# Mutating an antibody against Tudor domain-containing protein 7

The starting design is an antibody Fv set against the HTH OST-type domain of dog Tudor domain-containing protein 7. All structures and binding outcomes here are computed predictions, not laboratory measurements.

Target: KMDEVQNRIKEILNKHNNGIWISKLPHFYKELYKEELNQGILQQFEHWPHICTVEKPGSGGQDLLLYPAK

Starting design: VH: QVQLVQSGAEVKKPGASVKVSCKASGYTSTWYYMNWMRQAPGQGLEWMGWILPKLDWPKYADKFQGRVTFTLDTSISTAYMELSRLRSDDTAVYYCARSQILGGGALDYWGQGTLVTVSS VL: DVVMTQSPLSLPVTLGQPASISCRSSQSLVDDDGDTYLHWYLQKPGQSPQLLIYKASNRFSGVPDRFSGSGSGTDFTLKISRVEAEDVGVYYCMQSLELPYTFGQGTKLEIK

Co-folded model of the target and the binder:
């Protein structure tokens, strides 16, 4: 189940090489898989350094950016 | 489960500083913002700012800029709020509460509150 | 700063009857993708606030289904379908679209 979610996040990020806002990740996930993304997913990103990285924006605001791992 | 436990009540004189702690347990705190609010006696809630532990990234409401500092001791899963140059109108219950981006910034779990009394 | 205005400020209700609380913001709380940054909290007597509804209409875990949130733009409503004794306290709306986060003044719900 978590392996499935990990693969889905990887697929989303392959379509958005320039990164996506974390606040919008649930919209992309629901659009592609017709399922709600579990809000606990943020805790998993630390365990997935081979899939993604999280960065703060260069300017103000409160959202975070999700990028494919390099 | 998720639990935020704050330090005990404080009595301070005008001009002093206070440092309130908030110890987190029951979750991995990396990508959860720790927010600080206060509530003066008989009054509503006021947001003071947050800090994101993973990036040591604080934000302060303009009203408190220059007087408040948020810090972390990640080794004991504890956040701190220090408010300096206290005045009588800083008397309030101070709360920590956590949030995350996927919840839209909603404050899902709160500490029990810490009463800070500033009296001359 | 975004100003949040609640009404009524005092709400006496009879047990078992519905209750409705209004929250109005000084600007839209809906972003370009339709996400709404409005949340509701209950502070029971002598307790810390607790989250009830996030992003206008989503019930937080463990919150009874008699609580519901609705609204969009600048006008939001929290409804309790049948008020119970444990619902007594002060209800706050909060916006998180922009910093600083701001709360409404509170609505004190009491059993009459």
């Amino acid at each position: 189940k978590m392996d499935e979610v990990q693969n889905r996040i990887k697929e989303i990020l392959n379509k958005h090489n320039n990164g996506i806002w974390i606040s919008k990740l649930p919209h992309f996930y629901k659009e592609l898989y017709k399922e709600e993304l579990n809000q606990g997913i943020l805790q998993q990103f630390e365990h997935w350094p081979h899939i993604c990285t999280v960065e703060k924006p260069g300017s103000g605001g409160q959202d975070l950016l999700l990028y494919p791992a390099k | 489960q998720v639990q935020l436990v704050q330090s005990g009540a404080e009595v301070k004189k005008p001009g002093a500083s206070v440092k309130v702690s908030c110890k987190a347990s029951g979750y991995t705190s990396t990508w959860y913002y720790m927010n600080w609010m206060r509530q003066a006696p008989g009054q509503g809630l006021e947001w003071m700012g947050w800090i994101l532990p993973k990036l040591d990234w604080p934000k302060y409401a303009d009203k408190f800029q220059g007087r408040v500092t948020f810090t972390l001791d990640t080794s004991i899963s504890t956040a701190y709020m220090e408010l300096s140059r206290l005045r009588s109108d800083d008397t309030a219950v101070y709360y920590c509460a956590r949030s995350q981006i996927l919840g839209g910034g909603a404050l899902d779990y709160w500490g029990q509150g810490t009463l800070v009394t500033v009296s001359s | 700063d975004v100003v949040m205005t609640q009404s009524p400020l005092s709400l006496p209700v009879t047990l078992g009857q519905p209750a409705s609380i209004s929250c109005r913001s000084s600007q839209s709380l809906v972003d370009d993708d339709g996400d709404t940054y409005l949340h509701w909290y209950l502070q029971k007597p002598g307790q810390s606030p607790q989250l009830l509804i996030y992003k206008a209409s989503n019930r937080f875990s463990g919150v009874p289904d008699r609580f519901s949130g609705s609204g969009s733009g600048t006008d939001f409503t929290l409804k309790i379908s049948r008020v119970e004794a444990e619902d007594v306290g002060v209800y706050y709306c909060m916006q998180s679209l922009e910093l600083p986060y701001t709360f409404g003044q509170g609505t004190k719900l009491e059993i009459k």

Numbering runs sequentially along each chain. Heavy-chain Ile101 and Leu102, in CDR-H3, cover the surface around target Ile22, while heavy-chain Trp31 lies against target Leu42, Val54 and Leu64. Light-chain Asp31, Asp33 and Asp35 form salt bridges with target Lys24, and both chains hydrogen-bond to target Gln62.

## CDR-H2, CDR-H3 and the light-chain loops

The first design combines heavy-chain L55E and light-chain L97N. The former leucine rests on target Lys56, and the latter's backbone hydrogen-bonds to target Gln62. The predicted effect is neutral, so the starting design remains the current lead. The glutamate meets Lys56 without forming a salt bridge, and the asparagine makes no lasting contact.

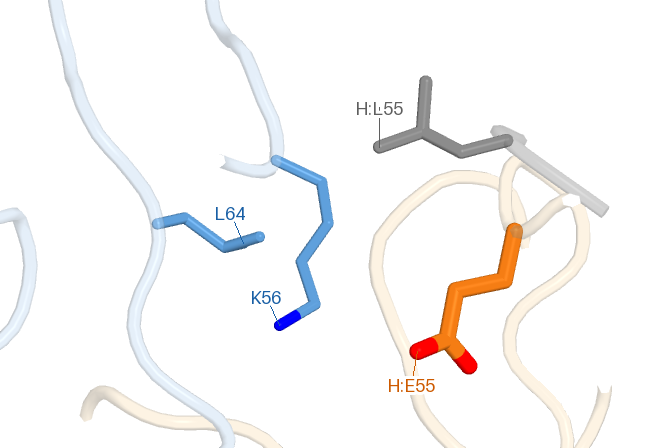
Heavy-chain L55E near target Lys56 and Leu64, with the old side chain gray, the new one orange and target residues blue. Here and below, any dashes link polar atoms that lie close in one sampled model; a bond that most other predictions lack is treated as absent in the text.

Heavy-chain G103M and G104L replace a glycine that grazes target Gln39 and another with no stable contact. The predicted effect is positive, and this becomes the current lead. Methionine settles against Gln39 and leucine against target Ser23. The larger side chains probably fill empty space, though this design cannot divide the credit.

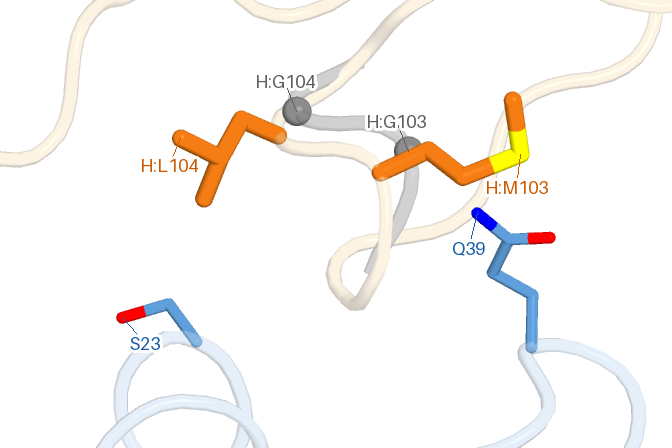
Heavy-chain G103M and G104L with target Ser23 and Gln39.

Light-chain F60Y and S96T change a phenylalanine outside the contact surface and a serine whose backbone bonds to target Gln62. Their predicted effect is neutral. Threonine keeps that bond, which needs no particular side-chain group.

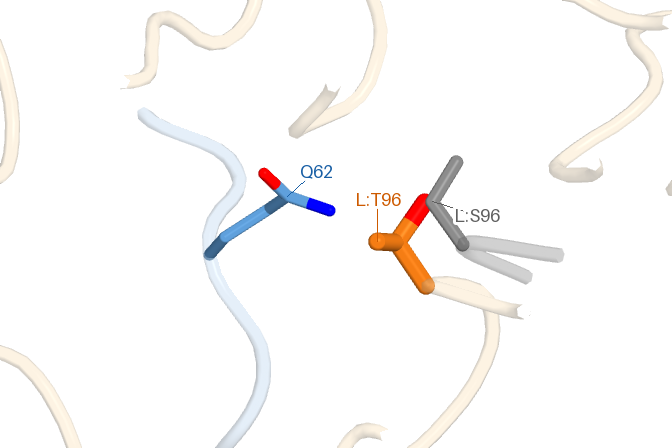
Light-chain S96T beside target Gln62.

Heavy-chain G105N replaces another glycine with no persistent contact. A slightly positive predicted effect makes this the current lead. The asparagine hydrogen-bonds to target Gln62, and this polar pairing plausibly explains the small gain.

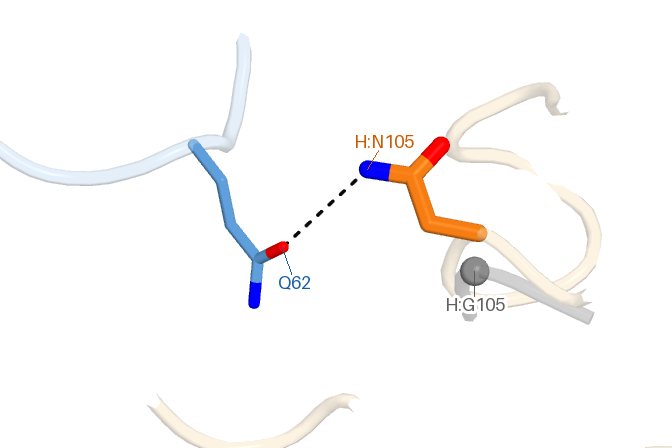
Heavy-chain G105N beside target Gln62.

Next come heavy-chain L102M and light-chain L97T. Heavy-chain Leu102 touches target Ile22, Pro26, Gln39 and Leu42, while light-chain Leu97 makes its backbone bond to target Gln62. The predicted effect is negligible. Methionine trades Gln39 and Leu42 for target Leu37 and Ile41, apparently an even exchange, and threonine only brushes Gln62.

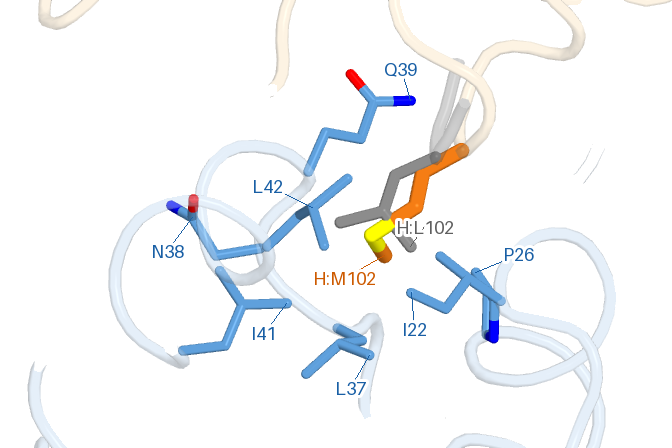
Heavy-chain L102M among target Ile22, Pro26, Leu37, Gln39, Ile41 and Leu42.

## The target surface from Gln39 to His47

Heavy-chain T30Y replaces a threonine hydrogen-bonded to target Glu46. Here the predicted effect is neutral. Tyrosine leans on Glu46 instead, suggesting that the bond is replaceable.

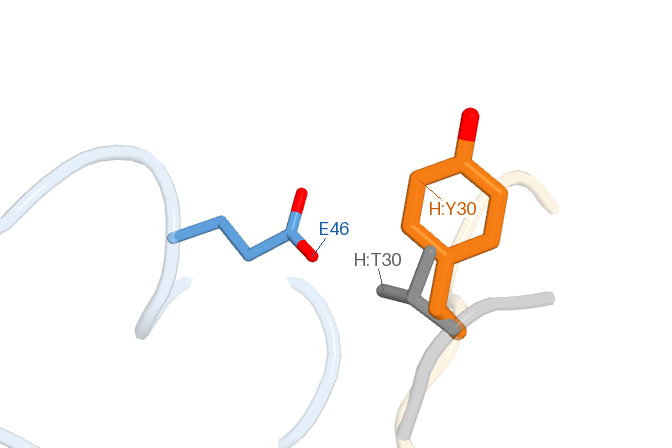
Heavy-chain T30Y beside target Glu46.

Heavy-chain Q100W alters a glutamine that bonds to the backbone of target Gln39 and touches target Leu42. The predicted effect is negative. Tryptophan covers target Gln39, Gly40 and Leu42, but heavy-chain Leu102 and Met103 lose contacts there. The bulky ring probably displaces its neighbors.

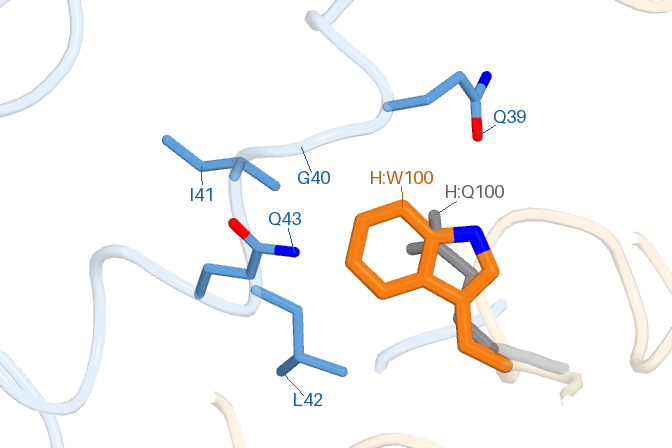
Heavy-chain Q100W against target Gln39, Gly40 and Leu42.

Heavy-chain T28R and T30H replace threonines that hydrogen-bond to target Gln43 and Glu46, respectively. The pair has a neutral predicted effect. Arginine bonds to target His47 and the new histidine's backbone to Glu46, seemingly swapping polar contacts of similar value.

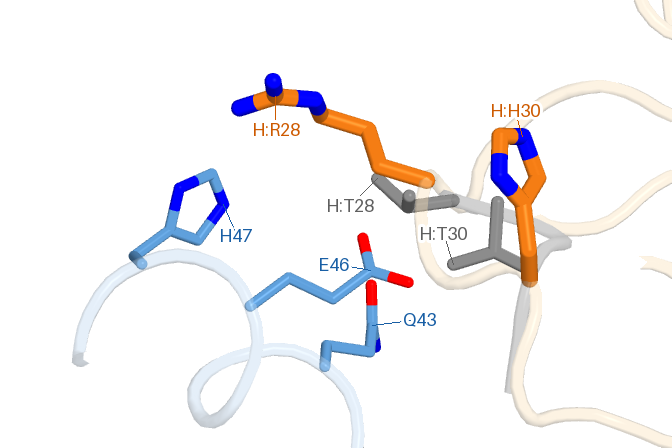
Heavy-chain T28R and T30H with target Gln43, Glu46 and His47.

## Around target Ser23 and Lys24

In light-chain D33E and Y37H, the old aspartate pairs with target Lys24, and the tyrosine skims target Ser23, Lys24 and Gln62. This design's predicted effect is negative. Glutamate keeps the salt bridge, but histidine has no stable contact, light-chain Asp31 loses Lys24, and heavy-chain Ile101 and Leu104 leave Ser23. Either mutation could be disturbing this arrangement.

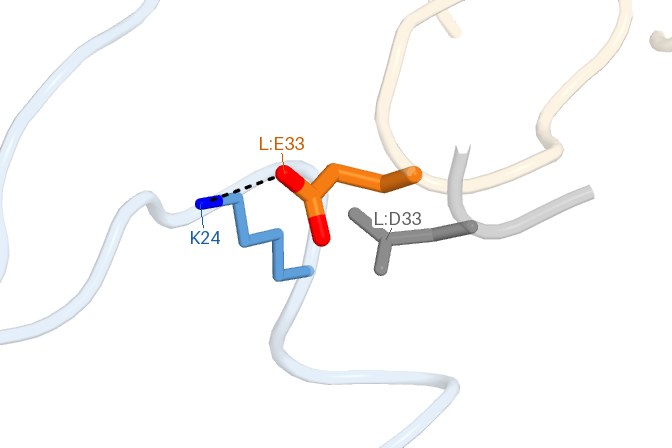
Light-chain D33E beside target Lys24.

Heavy-chain L104G and N105G remove the side chains touching target Ser23 and Gln62. The predicted effect is negative. Both glycines merely graze Gln62, and heavy-chain Met103 slips off target Gln39, consistent with a looser loop that fills less space.

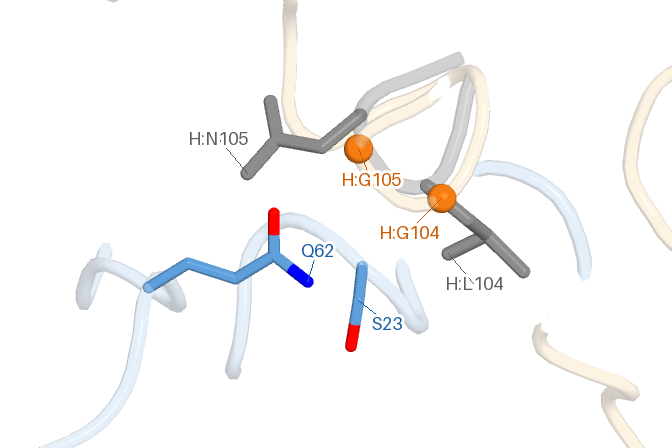
Heavy-chain L104G and N105G with target Ser23 and Gln62.

## CDR-H1 and CDR-H3

Heavy-chain T30G and M34I change the threonine bonded to target Glu46 and a methionine with no regular target contact. The predicted effect is positive, and both mutations join the current lead. Glycine scarcely reaches Glu46 and isoleucine does not engage the target, so their contacts do not explain the gain. Either might help CDR-H1 adopt a more suitable shape.

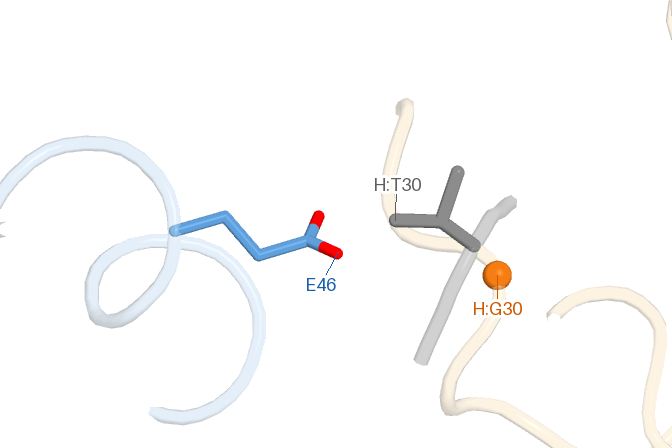
Heavy-chain T30G beside target Glu46.

Heavy-chain L104G, now alone, removes the leucine lying against target Ser23. The predicted effect is strongly negative. Glycine holds no contact, and heavy-chain Thr28 and Gln100 lose hydrogen bonds to the target. The leucine therefore seems to steady the interface beyond its own patch.

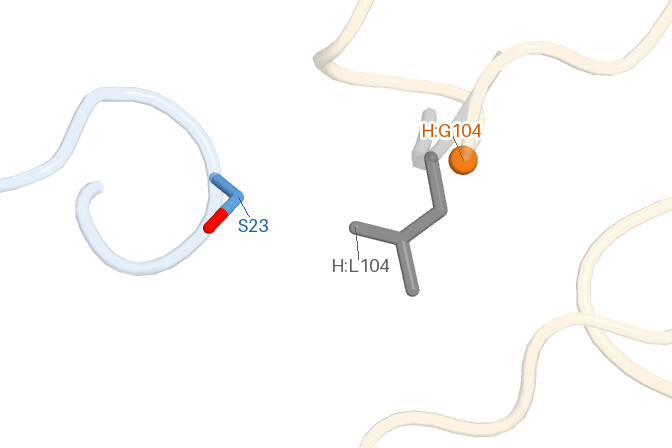
Heavy-chain L104G beside target Ser23.

Heavy-chain L104Q changes that same leucine, while light-chain S96L replaces the serine whose backbone bonds to target Gln62. Together they have a negative predicted effect. Glutamine bonds to the backbone of target Ser23, but light-chain Leu96 loses Gln62. A polar bond may be a poor substitute for leucine's nonpolar bulk, although either mutation could be responsible.

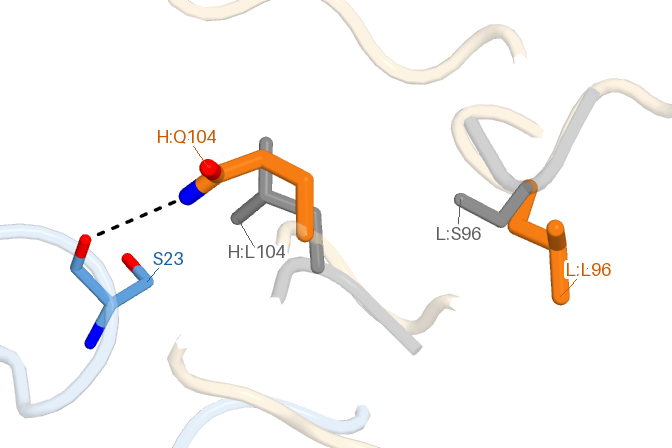
Heavy-chain L104Q and light-chain S96L with target Ser23.

Heavy-chain Q100S shortens the glutamine contacting target Gln39 and Leu42, and light-chain V30T changes a valine with no firm contact. The predicted effect is neutral. Serine only brushes Leu42 and threonine stays unengaged, so the glutamine's hydrogen bond appears dispensable.

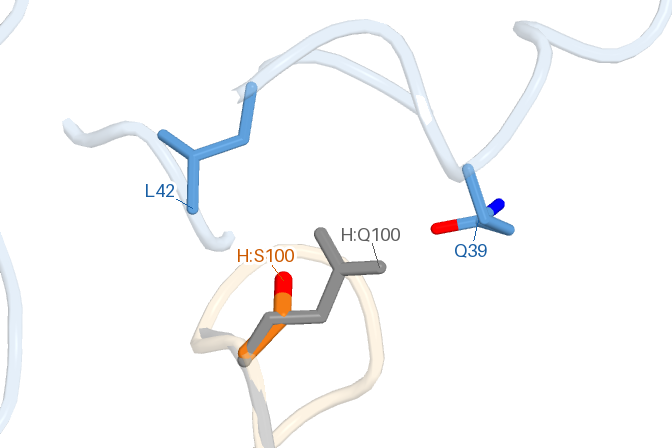
Heavy-chain Q100S near target Gln39 and Leu42.

Heavy-chain Q100T and N105G replace that glutamine and the asparagine bonded to target Gln62. This time the predicted effect is negative. Threonine skims target Leu42, and glycine loses Gln62. Since serine is tolerated at heavy-chain position 100, the missing asparagine is the likelier cause, though it is not isolated here.

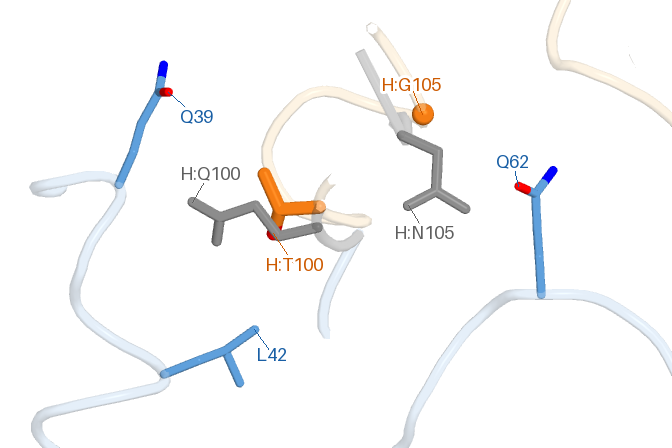
Heavy-chain Q100T and N105G with target Gln39, Leu42 and Gln62.

## Tyrosines facing target Gln62 and Gln43

Light-chain Y101L replaces a tyrosine that lies against target Gln62 and hydrogen-bonds to it. The predicted effect is neutral. Leucine makes no lasting contact, but the backbone of light-chain Leu97 regains its bond to Gln62, which may compensate.

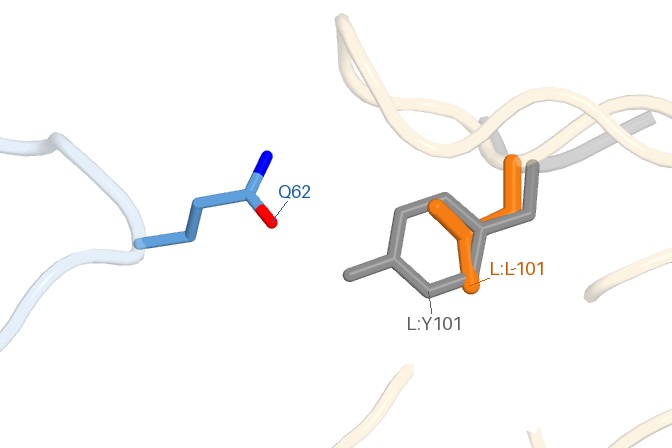
Light-chain Y101L beside target Gln62.

Heavy-chain Y32V and I101M alter a tyrosine on target Leu42 and Gln43 and an isoleucine spanning target Ile22, Ser23 and Gln62 through Leu64. Again the predicted effect is neutral. Valine just reaches Gln43, while methionine keeps most of the isoleucine's partners. New backbone bonds from heavy-chain Ser29 and Gly30 may offset the lost ring.

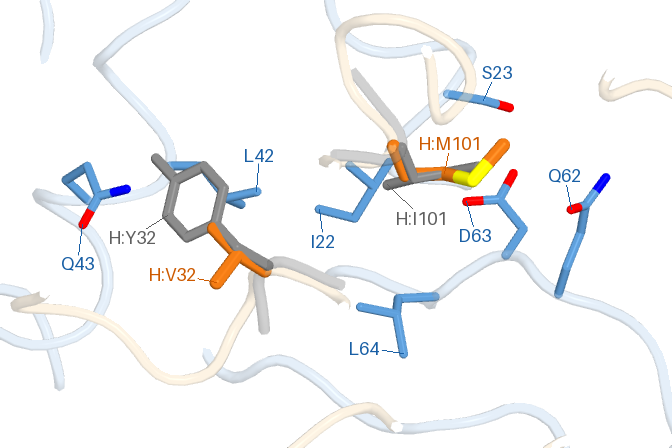
Heavy-chain I101M and Y32V among target Ile22, Ser23, Leu42, Gln43 and Gln62 through Leu64.

## The whole interface

The best design carries heavy-chain T30G, M34I, G103M, G104L and G105N. Their combined predicted effect is strongly positive relative to the start, and the interface is modelled with confidence.

Final design: VH: QVQLVQSGAEVKKPGASVKVSCKASGYTSGWYYINWMRQAPGQGLEWMGWILPKLDWPKYADKFQGRVTFTLDTSISTAYMELSRLRSDDTAVYYCARSQILMLNALDYWGQGTLVTVSS VL: DVVMTQSPLSLPVTLGQPASISCRSSQSLVDDDGDTYLHWYLQKPGQSPQLLIYKASNRFSGVPDRFSGSGSGTDFTLKISRVEAEDVGVYYCMQSLELPYTFGQGTKLEIK

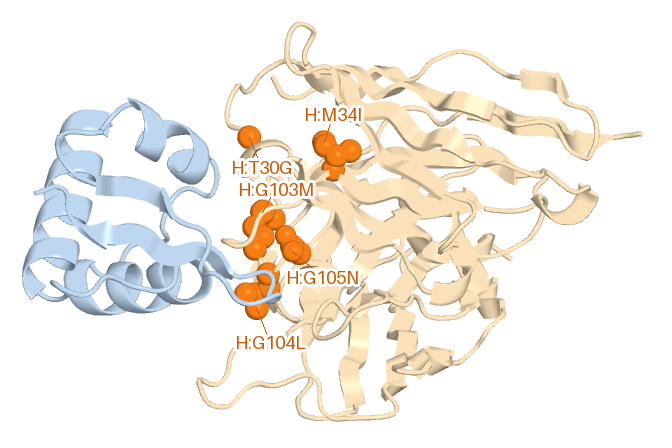
The final complex, with the target pale blue, the binder pale orange and side chains that differ from the start as orange spheres.

The predictions favor a largely nonpolar CDR-H3 over target Ile22, Ser23, Pro26 and Gln39. Heavy-chain Leu104 has the clearest support, alongside hydrophobic residues at heavy-chain positions 101 to 103, where methionine is accepted. Heavy-chain Asn105 adds a modest benefit, probably by bonding to target Gln62. In CDR-H1, Gly30 and Ile34 are favored as a pair. Heavy-chain Trp31 covers a hydrophobic patch and the light-chain aspartates surround target Lys24, although no design tests removing that ring or those charges.

The predictions argue against glycine at heavy-chain positions 104 and 105 and tryptophan at heavy-chain position 100. They also disfavor light-chain D33E with Y37H, and heavy-chain L104Q with light-chain S96L. Added bulk seems most useful where it fills a gap without displacing its neighbors.